Student: The target is an NlpC/P60 domain-containing protein from Streptomycetaceae: MDDSGFSSPLLARRRVLMRSLVLTAGLGLGTGLGRARAAEEAERAQAVGLRVVEVAEEQIGIPYAWGGGDRIGPGPGFCDDGNGYLNGVCMGDSTVGFDCSGLTLYAWYTASGGTVDLPHYASAQYRTNRPVDRGELRPGDLLFFSRPDAPLHHTGIYAGGQAMIHAERTGTRVARLDGVFQDPRWEPEYAGAVRPAPQLSSPRSRKAPASRR

The starting minibinder is: MSKKKKYIDAMTFAKALYEMYKKGASVDEFVEFFEEFEFTEEDYEFFKQHKNFKPLKLLFDKLNQ

Modelled complex:
Amino acid sequence: MDDSGFSSPLLARRRVLMRSLVLTAGLGLGTGLGRARAAEEAERAQAVGLRVVEVAEEQIGIPYAWGGGDRIGPGPGFCDDGNGYLNGVCMGDSTVGFDCSGLTLYAWYTASGGTVDLPHYASAQYRTNRPVDRGELRPGDLLFFSRPDAPLHHTGIYAGGQAMIHAERTGTRVARLDGVFQDPRWEPEYAGAVRPAPQLSSPRSRKAPASRR
Amino acid sequence: MSKKKKYIDAMTFAKALYEMYKKGASVDEFVEFFEEFEFTEEDYEFFKQHKNFKPLKLLFDKLNQ
Repeated sequence: MDDSGFSSPLLARRRVLMRSLVLTAGLGLGTGLGRARAAEEAERAQAVGLRVVEVAEEQIGIPYAWGGGDRIGPGPGFCDDGNGYLNGVCMGDSTVGFDCSGLTLYAWYTASGGTVDLPHYASAQYRTNRPVDRGELRPGDLLFFSRPDAPLHHTGIYAGGQAMIHAERTGTRVARLDGVFQDPRWEPEYAGAVRPAPQLSSPRSRKAPASRR
Repeated sequence: MSKKKKYIDAMTFAKALYEMYKKGASVDEFVEFFEEFEFTEEDYEFFKQHKNFKPLKLLFDKLNQ
């Protein structure tokens, strides 16, 4: 485990550098208002995705808790219908942390300045956001996993470079998984990805779930 | 239609209901809380998958009377 001072000051410097680079690239004047606005929106979306990864990296080491986390941070868990247990003991009731979708919603809410407020379960996050093909993945995208005969059971944050940051299960902590698409546990269960987008109003989304094409 | 219902996702709702349950809230209070919100099709699928979770069971048993 790397406990050096690199985690906080280096991440802060990288955030400032990445923001400065994005702002510099976005200052180019070019063509009509429509093209300038589209370029600015693309730069903001990419910058938010990079900040999502930075927020998620700061959570590495936080315990997994079923039902844990919210838009403010790690939170108390609980147990339901067999979830939250380890060896027959309810760990959720005694743990402050994140579950898989609690981590993703916290990271997106924080990184987006509150303009992305995801629902707190994986299948809703999957069905209510824009799908992304595997070849088009970018840092901040959400990855989803299912067993062949079961609903989506897991989500994590794509960190770029085929890495994922996630809260896996009761008894573990938020961690970075390198080589997610080479991992014999996770690659066979990969079920798709989405890219959340800012909303103009509070999270009272009335949109019907988008159908898969 | 003087007041629009709010949206809350099913897991966040279940967490809030569990806190109410631990504090001894009545099932009538569960119903009043439930009726503050609109839920999506995915939210109802979540409730079905967690139908044996005690606060949700109490709520939906009451709603189905």

Tutor: All structures and binding effects here are computed, not measured.

Student: What does A10K/E38A do?

Tutor: It scores far below the starting design. The binder's Ala10, in helix 1, lies against target Tyr121, while its loop residue Glu38 has no stable partner. The mutant cannot be placed reliably. Lysine may be too large beside the ring, but neither substitution is tested alone.

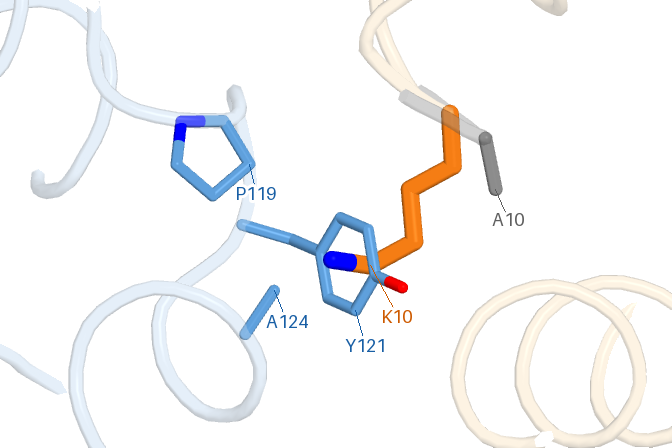
A10K is overlaid on the earlier pose, with the old side chain gray, the new one orange, and target Pro119, Tyr121 and Ala124 blue. Here and below, any dashes link polar atoms that lie close in one sampled model; the discussion ignores those that don't recur across predictions.

Student: And Y18M?

Tutor: Predicted affinity decreases. In binder helix 1, Tyr18 rests on target Phe78 and hydrogen-bonds to target Asp93. Methionine keeps neither contact and the binder shifts, suggesting that this site favors an aromatic ring with a hydroxyl.

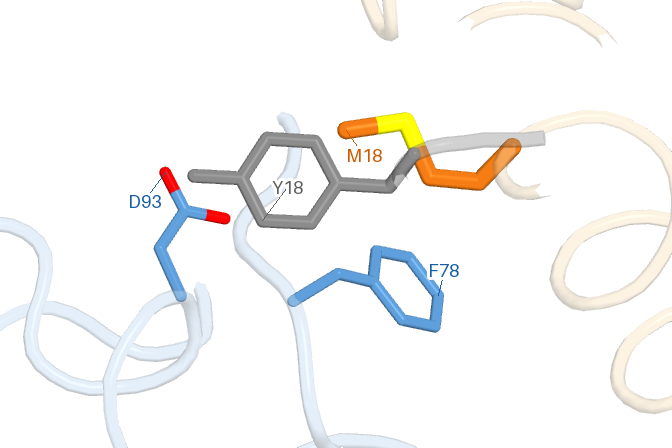
Y18M is shown with target Phe78 and Asp93.

Student: How does N52D/F53R fare?

Tutor: It comes out behind in the prediction. In this binder loop, residue 52 only grazes target Asp81 either way. Phe53 lies against target Phe78 and Asp80, whereas arginine forms a salt bridge to Asp80 and leaves Phe78 as the pose shifts. Placing aspartate near an acidic target loop could also contribute.

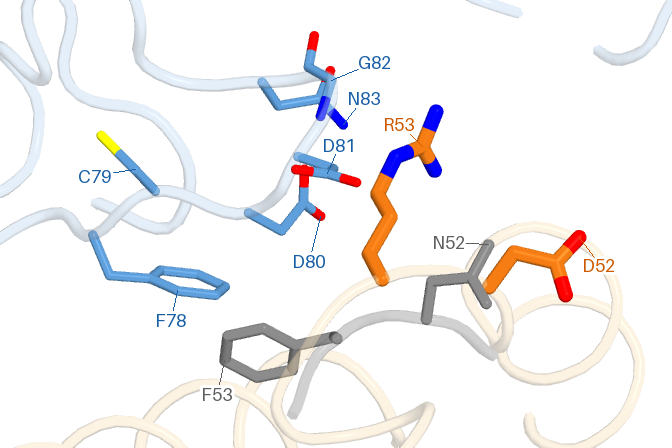
N52D/F53R appears beside the target stretch from Phe78 to Asn83.

Student: What about Y18K/F53Y?

Tutor: A large predicted loss, with no dependable pose to inspect. Both original binder rings touch target Phe78. Losing Tyr18 plausibly hurts, as with methionine, but the added hydroxyl at 53 may share the blame.

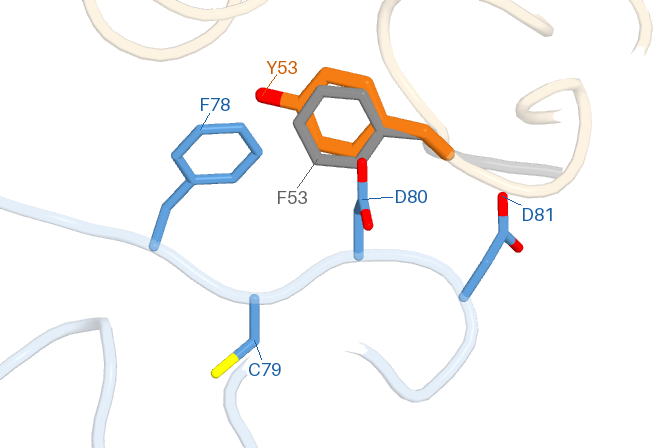
F53Y is overlaid on the earlier pose near target Phe78, Cys79, Asp80 and Asp81.

Student: What happens with F34Y/E42D?

Tutor: Predicted affinity increases, and this mutant becomes the parent sequence. In binder helix 3, Glu42 touches target Tyr121 and Arg127. In a shifted pose, Asp42 adds a salt bridge to Arg127 and a hydrogen bond from its own backbone to Tyr121. The shorter acid may fit better, although binder residue 34, in helix 2 and without lasting target contact, could help indirectly.

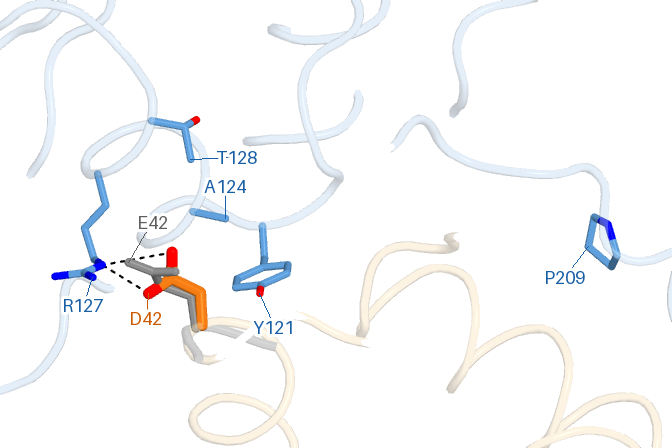
E42D is shown with target residues including Tyr121, Ala124 and Arg127.

Student: And E38F on that parent sequence?

Tutor: It is predicted to diminish binding sharply. In the new parent sequence, binder Glu38 forms a salt bridge with target Arg204. Phenylalanine has no charge to pair and finds no stable partner, and the binder docks differently.

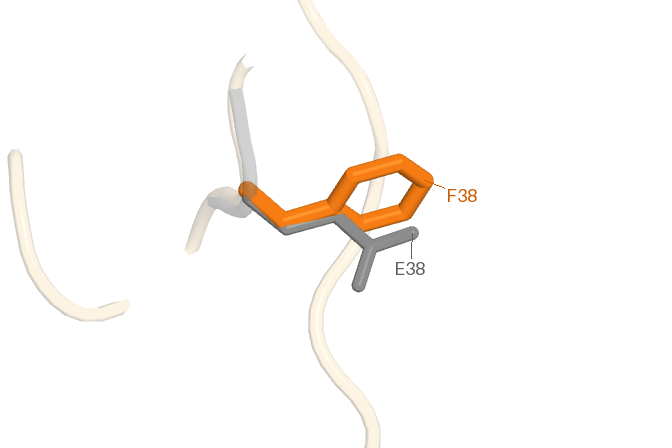
E38F is shown with the old binder overlaid on the new pose and no target residue close enough to draw.

Student: How about Y7T/N52H?

Tutor: This mutant scores far below the parent sequence. Binder loop residue Tyr7 leans on target Arg204, a contact the smaller threonine loses. Binder residue 52 moves from the edge of target Asp81 to Ile62, Pro63, Pro74 and Val96. These new contacts reflect a different pose, and either substitution could be responsible.

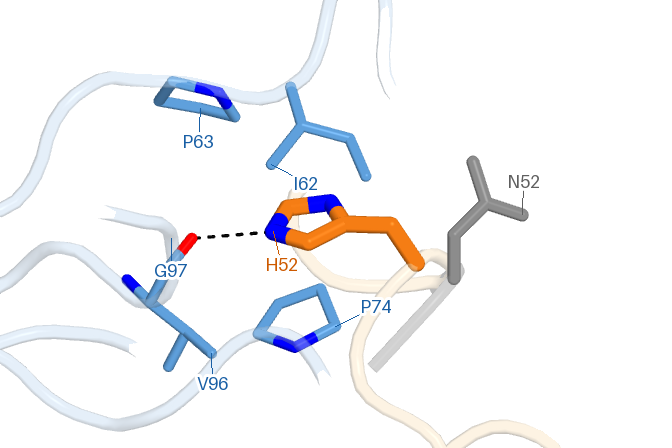
N52H appears near target Ile62, Pro63, Pro74 and Val96, with the old binder overlaid on the new pose.

Student: What does F53S/L58E give?

Tutor: A predicted gain, so both substitutions join the parent sequence. Binder Ser53 trades the ring's packing on target Phe78 and Asp80 for a hydrogen bond to Asp80, a natural partner for a hydroxyl. Binder Met11 also reaches target Tyr121, and binder His50 and Asn52 engage target Asp81. Residue 58, in binder helix 4, has no stable target contact before or after, but its share cannot be separated.

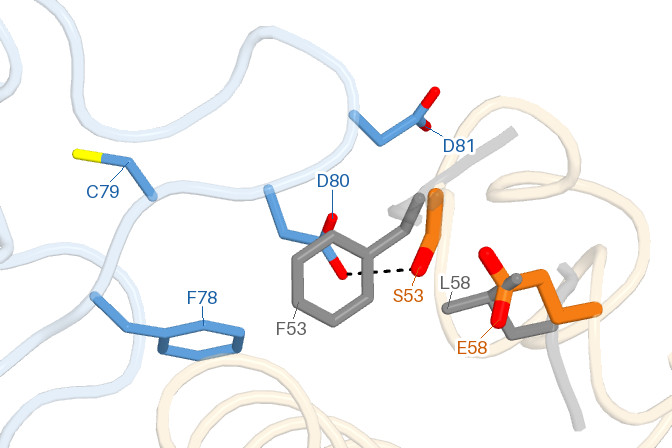
F53S/L58E is shown with target Phe78, Cys79, Asp80 and Asp81.

Student: And A10I/S53R?

Tutor: Predicted affinity decreases steeply. Binder Ile10 loses alanine's contact with target Tyr121, and Arg53 loses serine's hydrogen bond to target Asp80. The pose shifts, costing binder Asp9 its packing on target Pro119 and His120. Crowding at position 10 would fit the lysine result too, though arginine at 53 also appears in an earlier loss.

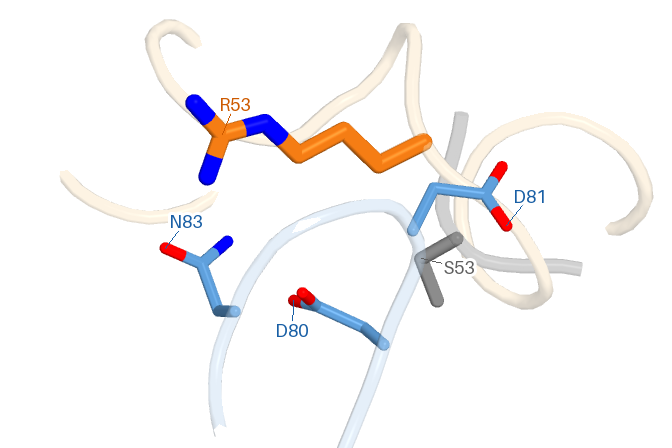
S53R is shown beside target Asp80, Asp81 and Asn83.

Student: What is the effect of K54E?

Tutor: It comes out far behind in the prediction. Residue 54, in binder helix 4, only brushes target Asp80 with either side chain, yet binder Asp9, Met11 and Asn52 each lose an interaction. Charges act at a distance, so repulsion from target Asp80 and Asp81 is a plausible cause.

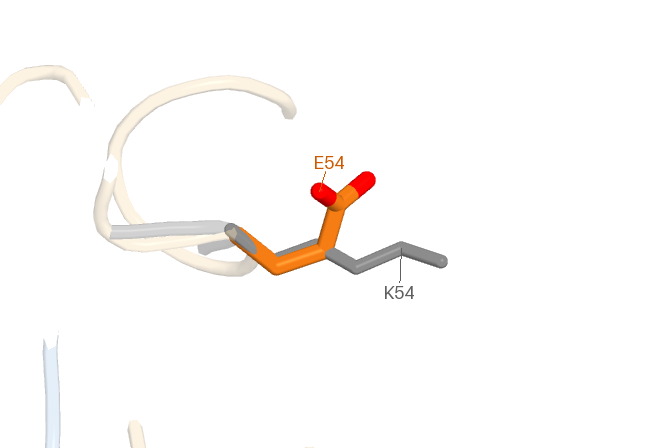
K54E is shown with no target residue near enough to draw.

Student: And K6E?

Tutor: Predicted binding is about unchanged, and the parent sequence stays. Binder loop residue Lys6 skims target Ala208, while glutamate has no settled partner. Binder Asn52 loses its backbone hydrogen bond to target Asp81 at little apparent cost.

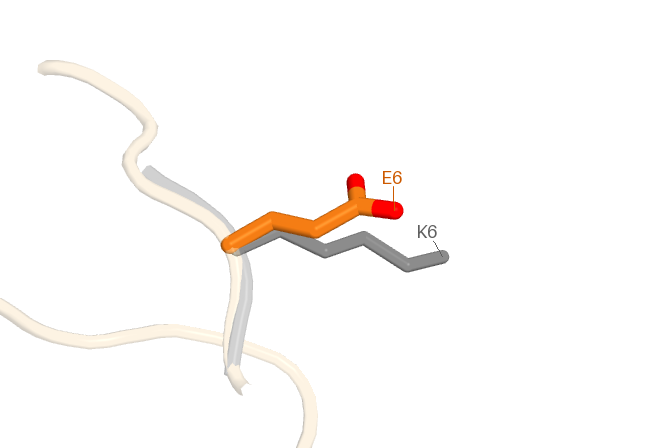
K6E is shown with the old binder overlaid on the new pose and no target residue within drawing range.

Student: How does D42S/D43S do?

Tutor: It brings a large predicted loss. In binder helix 3, Asp42 pairs with target Arg127, and both aspartates hydrogen-bond to target Tyr121. The short, neutral serines keep none of these bonds, and binder Ala10 and Met11 also slip off Tyr121. The acids probably anchor this side together, though their separate roles are untested.

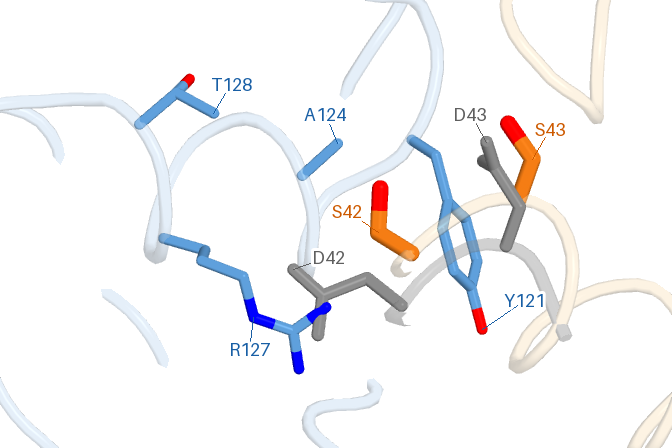
D42S/D43S appears with target Tyr121, Ala124, Arg127 and Thr128.

Student: What about A14M?

Tutor: It is predicted to boost binding and enters the parent sequence. Ala14, in binder helix 1, lightly touches target Phe78, and methionine makes only glancing contact with Phe78 and Asp80. These contacts do not explain the gain.

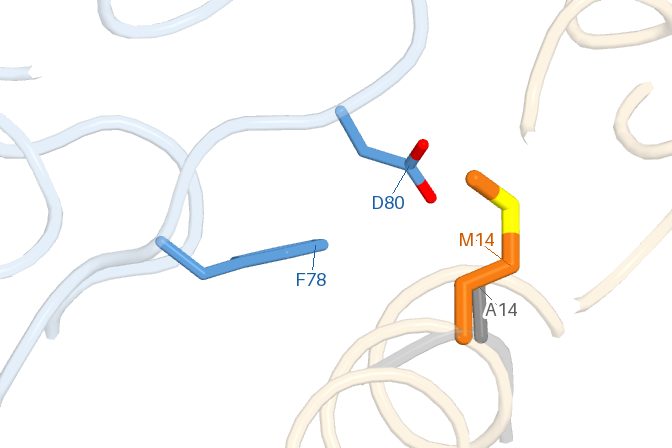
A14M is shown beside target Phe78 and Asp80.

Student: What comes of M1I/M11I?

Tutor: The mutant scores far below the parent sequence. Met11, in binder helix 1, nestles among target Trp66, Gly67, Phe78, His120 and Tyr121. Isoleucine, shorter and branched, no longer reaches Phe78 or Tyr121. That seems the likelier cause, since the binder's terminal Met1 gives up only a faint contact with target Arg213, but neither change is isolated.

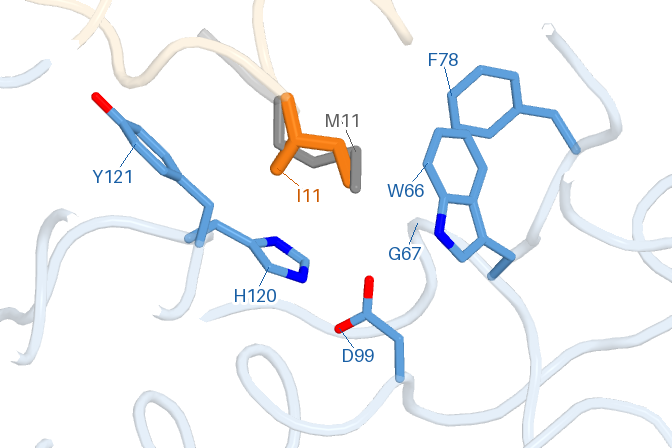
M11I is shown among target Trp66, Gly67, Phe78, Asp99, His120 and Tyr121.

Student: And E45N/S53F?

Tutor: It scores about level with the parent sequence and is not kept. Residue 45, in binder helix 3, has no regular target partner either way. Binder Phe53 exchanges serine's hydrogen bond for packing on target Phe78 and Asp80, while binder His50 leaves target Asp81. The exchange may balance out, which cautions against crediting serine alone for the earlier gain.

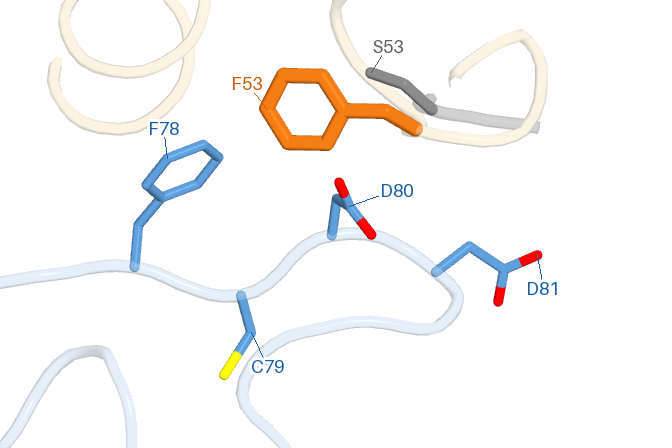
S53F appears with target Phe78, Cys79, Asp80 and Asp81.

Student: What does K6E do now that Met14 is present?

Tutor: Predicted affinity holds roughly steady, so the binder keeps Lys6. Here lysine has no stable target contact, whereas glutamate forms a salt bridge to target Lys207 in a shifted pose. A new charge pair need not bring a net benefit.

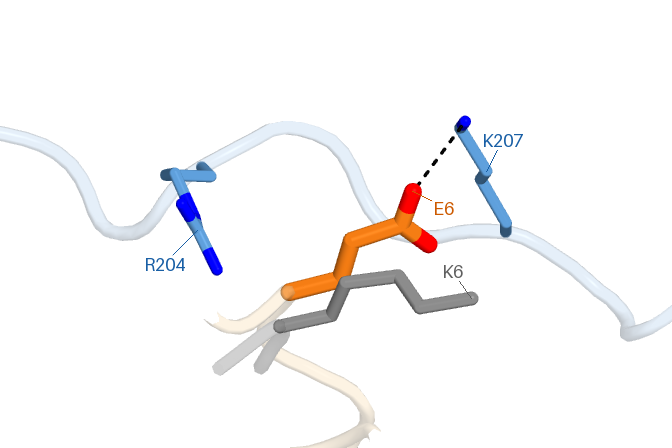
K6E is shown near target Arg204 and Lys207.

Student: Which design is best overall?

Tutor: The one carrying A14M/F34Y/E42D/F53S/L58E, which scores far above the start and has a confidently predicted interface: MSKKKKYIDAMTFMKALYEMYKKGASVDEFVEFYEEFEFTEDDYEFFKQHKNSKPLKELFDKLNQ

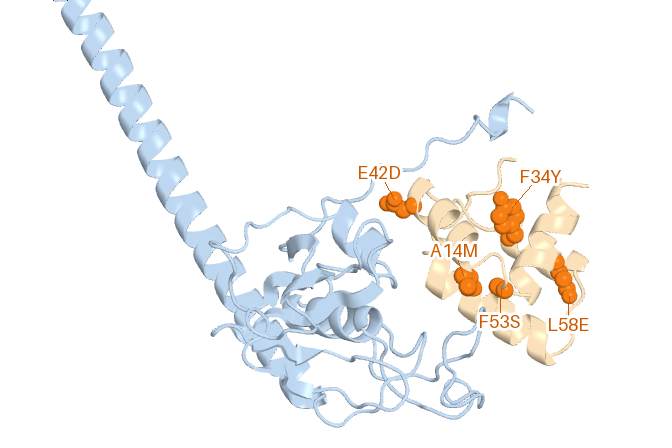
The whole complex shows the target in pale blue and the binder in pale orange, with side chains that differ from the start as orange spheres.

Student: What does this target want from a binder?

Tutor: The predictions favor packing around the target's Phe78 and Tyr121, bordered by polar bonds. Binder Asp9 hydrogen-bonds to the backbone of target His120. Helix 1 then supplies a small Ala10 against target Tyr121, a long, flexible Met11 among the aromatic rings, and methionine rather than alanine at 14. Its Lys15 bonds to the backbone of target Gly67 and Pro76, and its Tyr18 spans target Phe78 and Asp93.

In binder helix 3, they favor aspartates at 42 and 43 facing target Arg127 and Tyr121, with binder Phe46 also against Tyr121. Binder position 53 appears to accept serine or phenylalanine beside target Asp80.

They disfavor glutamate at binder position 54, methionine at 18 and phenylalanine at 38. Less certainly, because the evidence comes from paired substitutions, they also argue against bulk at 10, branching at 11, arginine at 53 and removing the acids at 42 and 43.